# Design review: a nanobody against a bacterial cupin type-2 domain-containing protein

Target, a cupin type-2 domain-containing protein: MLVRSFDPGALFPAHEGTILAQGVFSAEEIGAPFGCAFGVLKPGMAQKPERVPVAKLYYVRYGEATLRIEDEERVIREGDVVFIPANAWHTVRNHADRDFSTFALWWTPQGGEP

Starting nanobody, numbered sequentially along the chain: QVQLVESGGGLVQAGDSLRLACAASGITISDYAMGWFRQAPGKEREYIARITRRDGTTYYADSVKGRYTISRDNAKNTAYLQMNSLKPEDTANYYCAAVRFDYYDVRKGFTQYWGQGTQVTVSS

In silico complex, binder last:
């Protein structure tokens, strides 16, 4: 049985330091076709905008942030589940005064299509 | 099997310098971001320094900025933390970490390895 928990003492700066992240399970360790991590975005910080060849799911664990996907923008908050298509420009900005946290999954879409 | 082994800890006086080493086996450290954390007695572990895998950019927590320098020697598969002007509040168990994620090869996912720690004690 493998169980791992969010641990703020394990947070490591990722994405050029704009987001703090904790690895949970490596894909190799569990034989998964996906990567996963906890993420934390401190107040006033923003994830660098990116376009990557994987689809993503975020589950918002606590806090709120502004998500932009291409031309659409929305506040996401605790309890939301977010789908980001492969190859879409996206960014997350924490303009609130408290931490924003997610559990994230990402995978290569089968057949290479979003 | 992956191992990160810290060394170079010990007892020193305030104002002294110390160099920690983190020798890796089972991974090639040039493929990873390397980082140092510390945990003082009764406190949560805190991030203190990192060096990125691609461009070698370094980052430091405010509490150590200007006093600590992270580096790596890829030929020796070893990361280092140079600690200068040590203070009693730097007393802690120091941990090395190796971190990688890769959107282009999801089999590598988000990988995070830890060392066992090395104790640094700074007497006043």
């Amino acid at each position: 049985m493998l169980v791992r928990s969010f641990d703020p003492g394990a947070l490591f700066p990722a994405h050029e330091g704009t987001i703090l992240a904790q690895g949970v399970f490596s894909a190799e360790e569990i034989g998964a076709p996906f990567g996963c991590a906890f993420g934390v975005l401190k107040p006033g910080m923003a994830q660098k905008p990116e376009r990557v060849p994987v689809a993503k799911l975020y589950y918002v664990r606590y806090g709120e942030a502004t998500l932009r996907i291409e031309d659409e923008e929305r506040v996401i908050r605790e309890g939301d589940v977010v789908f980001i298509p492969a190859n879409a420009w996206h960014t997350v900005r924490n303009h609130a005064d408290r931490d924003f946290s997610t559990f994230a999954l990402w995978w290569t879409p089968q057949g290479g299509e979003p | 099997q992956v191992q990160l082994v810290e060394s170079g800890g010990g007892l020193v006086q305030a104002g002294d310098s110390l160099r920690l080493a983190c020798a890796a086996s089972g991974i090639t450290i040039s493929d990873y971001a390397m980082g140092w954390f510390r945990q003082a007695p009764g406190k949560e572990r805190e991030y203190i320094a990192r060096i990125t895998r691609r461009d070698g950019t370094t980052y430091y927590a405010d509490s150590v900025k200007g006093r600590y320098t992270i580096s790596r020697d890829n030929a020796k598969n070893t990361a280092y933390l140079q600690m200068n002007s040590l203070k009693p509040e730097d007393t802690a168990n120091y941990y090395c970490a190796a971190v990688r994620f890769d959107y282009y090869d999801v089999r590598k996912g988000f990988t995070q390895y830890w060392g066992q720690g090395t104790q640094v004690t700074v007497s006043s």

All structures and binding effects described here were predicted by computation, and none was measured in a laboratory.

## 1. Gly35Asp + Tyr59Ile

Gly35Asp + Tyr59Ile was predicted to destabilize the complex severely relative to the starting nanobody, which remained the template. Binder Gly35 (CDR1) had lightly touched target Phe12, and Tyr59 (CDR2) had grazed target Glu16. The variant could not be placed reliably on the target. A carboxylate beside an aromatic ring may have been costly, but the two changes were not separated.

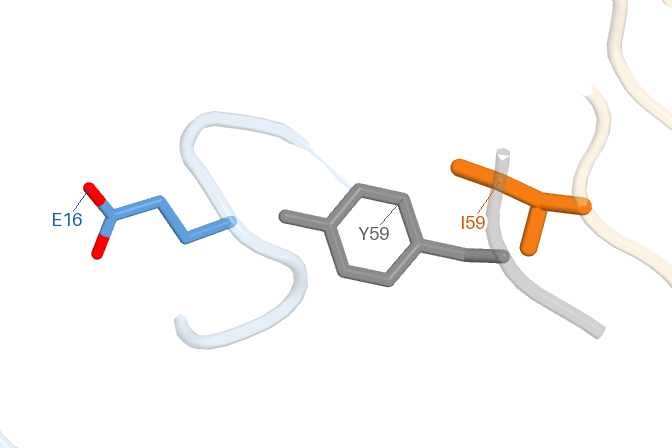
Tyr59Ile is shown near target Glu16, with the old side chain gray, the new one orange and the target blue. In every panel, a dashed line is a polar contact in that particular model; the description keeps to bonds found in a majority of the models.

## 2. Tyr103Gln + Gly109Trp + Gln112Leu

Computed binding fell sharply with Tyr103Gln + Gly109Trp + Gln112Leu, all in CDR3. Binder Tyr103 had hydrogen-bonded to target His15 and Lys56 and also packed against Val52, Val54 and Trp106. Binder Gln112 had bonded to the backbone of target Ala10 and Gly23, which a leucine side chain cannot do, while Gly109 had skimmed target Gly35 and Trp106. No dependable binding mode emerged, and no single change could be blamed.

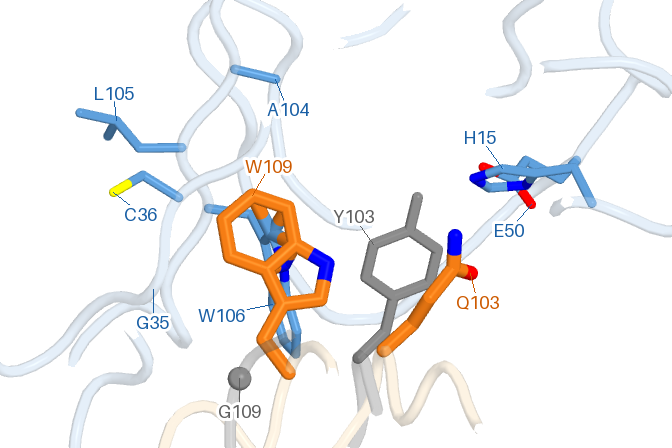
Tyr103Gln and Gly109Trp appear with target residues including His15, Gly35 and Trp106.

## 3. Lys108Gly

Lys108Gly was predicted to be neutral and was not kept. The CDR3 lysine had no persistent target contact, and glycine only brushed target Ala27, suggesting that the side chain contributed little.

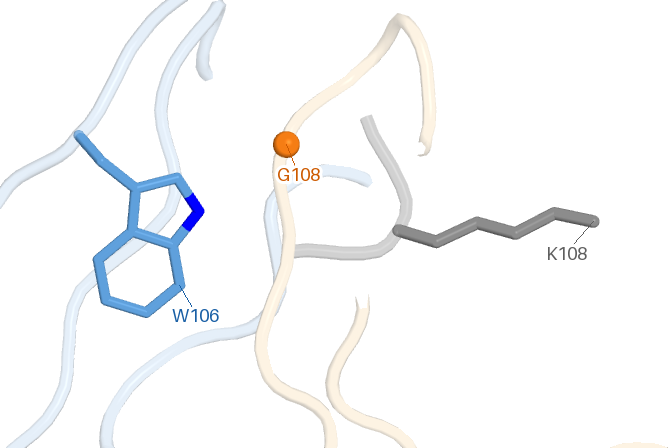
Lys108Gly is shown near target Trp106, with the old binder overlaid on the new pose.

## 4. Thr111Ile + Gln112Asp

With Thr111Ile + Gln112Asp in CDR3, predicted binding was far weaker, and the binder's placement became uncertain. Binder Thr111 had only grazed target Ser26, whereas Gln112 had bridged the backbones of target Ala10 and Gly23. Aspartate is shorter and lacks the amide's hydrogen-bond donor, a plausible cause that this pair did not isolate.

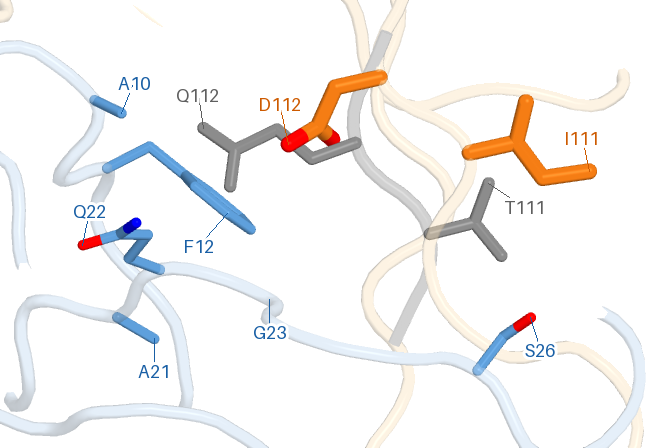
Gln112Asp and Thr111Ile appear with target residues including Ala10, Gly23 and Ser26.

## 5. Val106Glu + Arg107His + Gly109Ser

Val106Glu + Arg107His + Gly109Ser left computed binding about level, and the template stood. In CDR3, position 106 lost its packing against target Trp107, and position 107 its backbone hydrogen bond with target Glu28. In exchange, binder Ser109 bonded to the backbone of target Ala27, and binder Lys108 settled against target Thr108. The gains may have offset the losses.

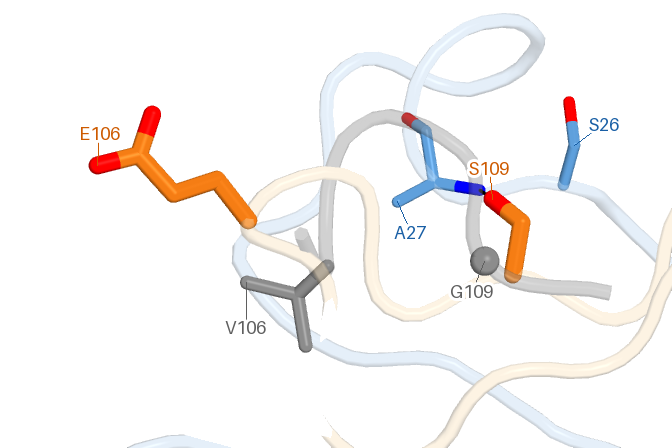
Val106Glu and Gly109Ser are shown near target Ser26 and Ala27, with the old binder overlaid on the new pose.

## 6. Val106Ala

Val106Ala was predicted to stabilize the complex and became the template. Valine had packed only against target Trp107. Alanine also reached target Phe34 and Trp106 and formed a backbone-to-backbone hydrogen bond with target Gly35, probably because the smaller side chain let CDR3 sit closer.

The backbone of binder Asp102 gained a hydrogen bond to target Trp106, and binder Tyr104 picked up target Val52. Binder Tyr103 gave up its packing on target Val52 and Val54 and its hydrogen bond to Lys56.

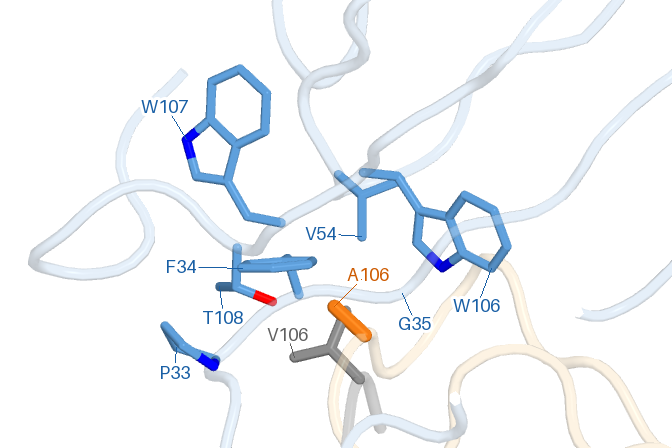
Val106Ala appears among target residues including Phe34, Gly35, Trp106 and Trp107.

## 7. Ala106Pro + Arg107Ala + Thr111Val

The CDR3 changes Ala106Pro + Arg107Ala + Thr111Val were predicted to be strongly deleterious. Proline retained contact with target Trp107 but lost Phe34, Trp106 and the Gly35 hydrogen bond, and binder Phe101 left target Ala14. Binder positions 107 and 111 had made only glancing contacts, so proline, with its constrained backbone and missing amide hydrogen, was the likeliest cause, though unproven.

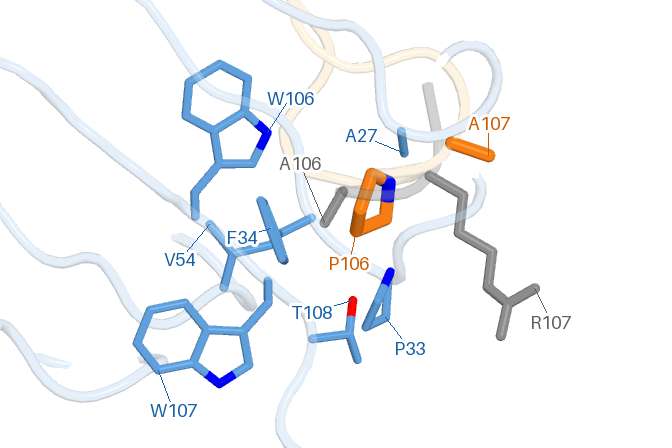
Ala106Pro and Arg107Ala are shown with target residues including Ala27, Phe34, Trp106 and Trp107.

## 8. Tyr104Thr

Predicted binding was weaker with Tyr104Thr. The CDR3 tyrosine had covered target Val52 and Pro53, while threonine reached only Pro53. That loss may have mattered because binder Tyr103 no longer packed against Val52 in this template.

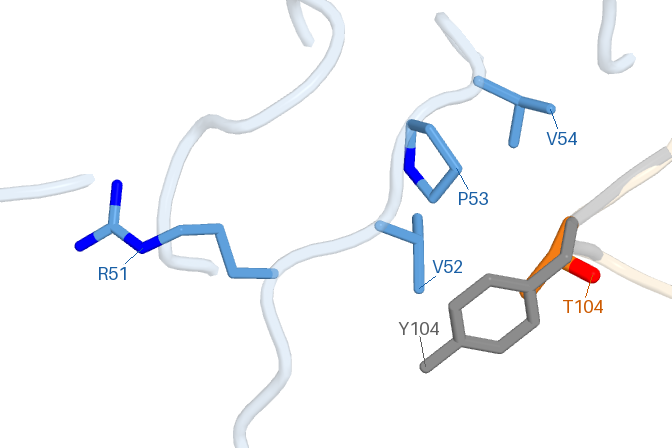
Tyr104Thr is shown beside target Arg51, Val52, Pro53 and Val54.

## 9. Gly35Glu

Gly35Glu sent computed binding steeply down, leaving no trustworthy model of the complex. As in design 1, an acid replaced the CDR1 glycine next to target Phe12, this time alone. The site probably lacked room for the side chain, tolerated its charge poorly, or both.

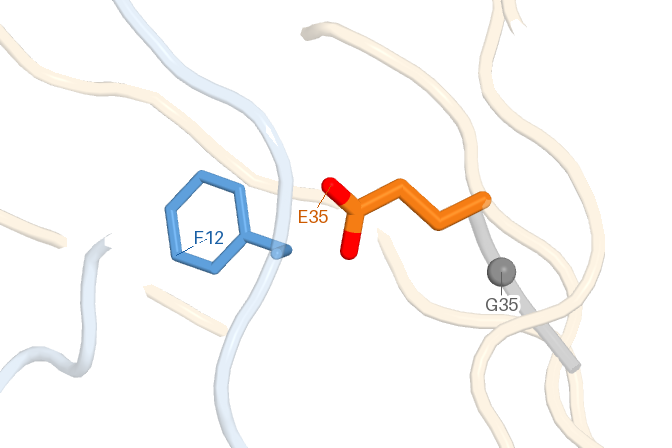
Gly35Glu is shown with target Phe12.

## 10. Ala33Glu + Phe101Ile

Computed binding went up with Ala33Glu + Phe101Ile, and both changes entered the template. Binder Glu33 (CDR1) packed against target Phe12 as alanine had, so an acid near that ring was acceptable here. In CDR3, position 101 switched from target Ala14 to Trp106. Binder Tyr103 regained packing on target Val52, Val54 and Lys56, although Ala106 lost target Phe34. Better seating of Tyr103 may explain the gain, which could not be assigned to either change alone.

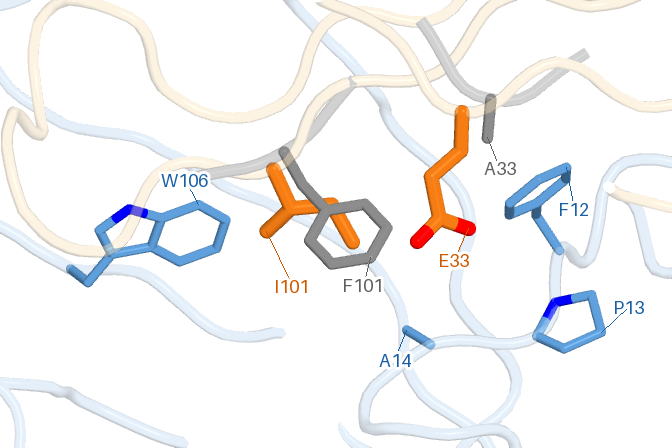
Phe101Ile and Ala33Glu appear with target Phe12, Pro13, Ala14 and Trp106.

## 11. Asp102Phe + Gly109Ala + Thr111Pro

Asp102Phe + Gly109Ala + Thr111Pro was predicted to destabilize the complex greatly. Binder position 102 kept its backbone hydrogen bond to target Trp106, and Pro111 packed against target Ser26. Binder Ile101 lost its packing on target Trp106, and position 109 its light touch there. These modest shifts did not explain so large a drop, though replacing a glycine and adding a proline may have strained CDR3.

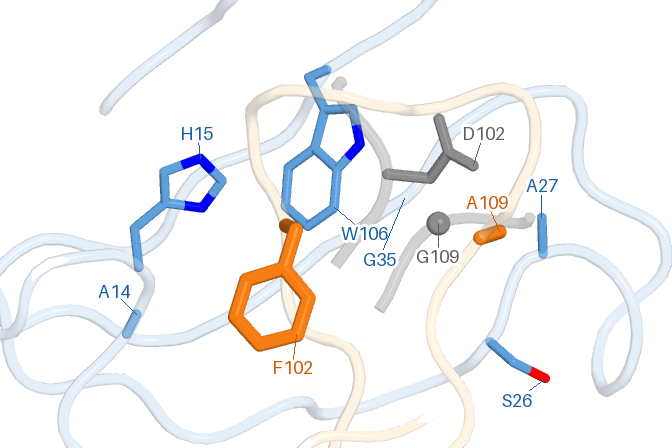
Gly109Ala and Asp102Phe are shown with target residues including His15, Ser26, Ala27 and Trp106.

## 12. Gln112Tyr

Gln112Tyr made predicted binding much weaker. Tyrosine rested against target Ala10 but made neither of glutamine's hydrogen bonds to the Ala10 and Gly23 backbones. This single change supported what designs 2 and 4 had suggested: the site appeared to need a well-placed amide more than extra bulk.

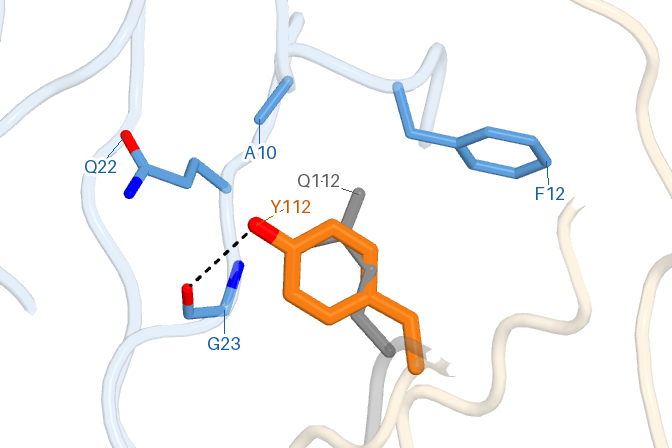
Gln112Tyr appears with target Ala10, Phe12, Gln22 and Gly23.

## 13. Tyr104Arg

Predicted binding was essentially unchanged by Tyr104Arg, which was not carried forward. Arginine preserved the CDR3 contact with target Pro53, presumably through its aliphatic stem. Binder Ala106 regained target Phe34, while Ile101 lost target Trp106 and Tyr103 lost target Val52 and Val54.

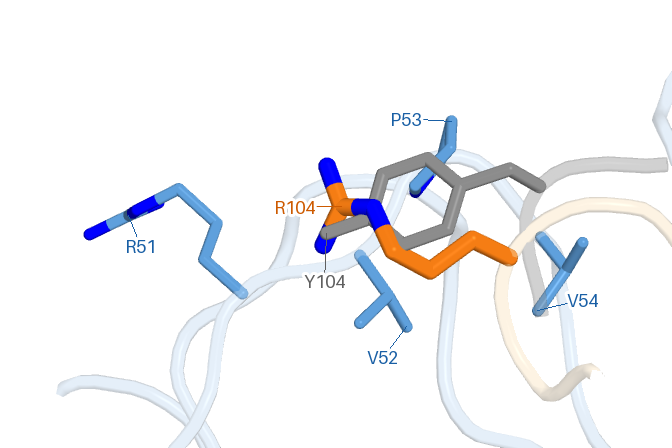
Tyr104Arg is shown beside target Arg51, Val52, Pro53 and Val54.

## 14. Thr57Asn + Asp102Ser + Tyr104Thr

Thr57Asn + Asp102Ser + Tyr104Thr was predicted to be beneficial and became the template. Binder position 57 (CDR2) had no lasting target contact before or after. Ser102 kept the backbone hydrogen bond to target Trp106, Thr104 stayed on target Pro53, and Ile101 lost target Trp106, so the contacts did not account for the gain.

Tyr104Thr alone had been predicted to be deleterious in design 8. Here binder Tyr103 already covered target Val52, perhaps making the ring at 104 dispensable, or the other changes may have outweighed its cost.

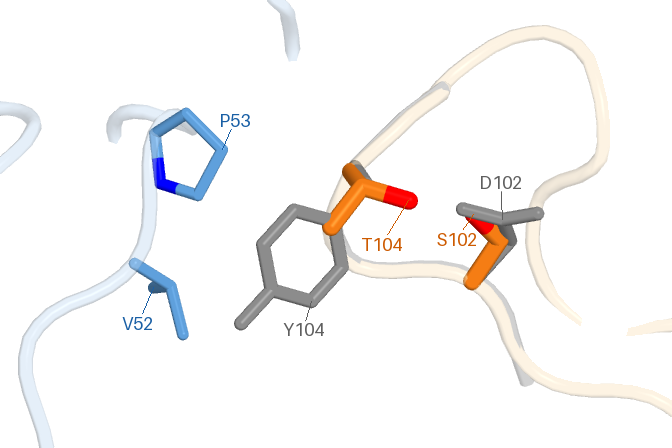
Tyr104Thr and Asp102Ser appear with target Val52 and Pro53.

## 15. Ser102Ile + Ala106Trp + Gly109Met

Computed binding dropped heavily with Ser102Ile + Ala106Trp + Gly109Met in CDR3. The new tryptophan spread across target Ala27, Pro33, Phe34, Val54 and Trp106, with hydrogen bonds to Trp106 and Thr108, and the methionine also met target Trp106. However, binder position 106 lost its backbone bond with target Gly35, and position 102 disengaged. Framework Arg45 lost its salt bridge to target Asp7, and binder Tyr103 left target Val52 and Val54. The added bulk may have pushed the binder off these anchors.

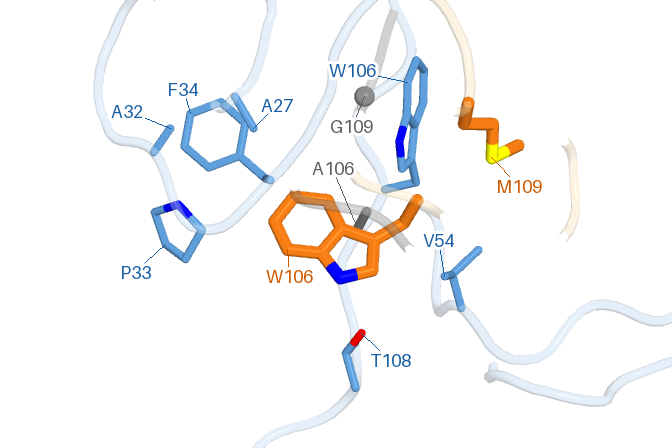
Ala106Trp and Gly109Met are shown among target residues including Ala27, Phe34, Trp106 and Thr108.

## 16. Val99Tyr

Val99Tyr was predicted to destabilize the complex and was not kept. Both side chains at this CDR3 position packed against target Phe12. Binder Ile101 gained target Trp106, and Phe110 gained target Phe12, so the contacts left the decline unexplained. Crowding around Phe12 was one possibility.

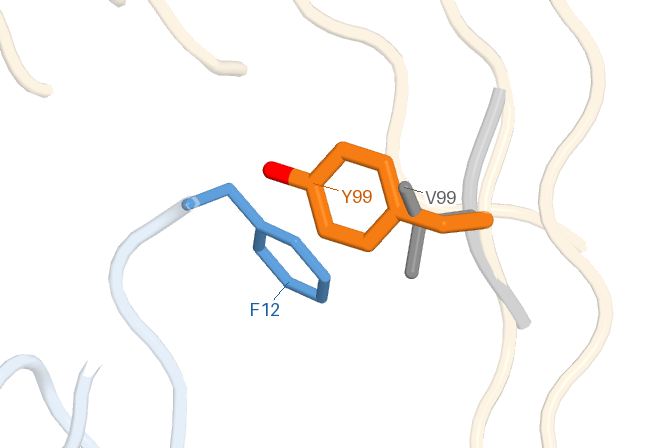
Val99Tyr is shown with target Phe12.

## What this target wants from a binder

Design 14 was the best overall, with far stronger predicted binding than the start and a confidently modelled interface. It carried Ala33Glu + Thr57Asn + Phe101Ile + Asp102Ser + Tyr104Thr + Val106Ala.

Final sequence: QVQLVESGGGLVQAGDSLRLACAASGITISDYEMGWFRQAPGKEREYIARITRRDGNTYYADSVKGRYTISRDNAKNTAYLQMNSLKPEDTANYYCAAVRISYTDARKGFTQYWGQGTQVTVSS

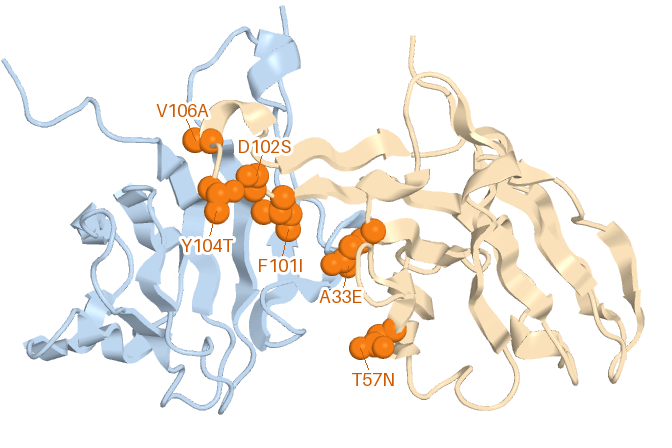
The final complex is shown with the target pale blue, the binder pale orange and the side chains that differ from the start as orange spheres.

The predictions favored a close-fitting CDR3. Small Ala106, the only improvement isolated by a single change, paired its backbone with target Gly35 and packed against target Trp106 and Trp107. The amide of Gln112 bridged target Ala10 and Gly23. Aromatic Tyr103 engaged target His15, Val52, Val54, Lys56 and Trp106, while Phe110, never varied, covered target Ala21 through Gly23, Ala37 and Trp106.

Binder Glu33, Phe37, Tyr47, Arg50, Val99 and Trp114 surrounded target Ala10 through Pro13, and Arg45 supplied a positive charge for target Asp7. Binder position 108 appeared tolerant, as did 104 in some contexts.

The predictions disfavored acids at binder position 35, tyrosine at 99, every tested replacement of Gln112, and combinations that put proline at 106 or 111 or large side chains at 106 or 109. Overall, they favored preserving hydrogen bonds to the target's backbone over adding contacts through bulk.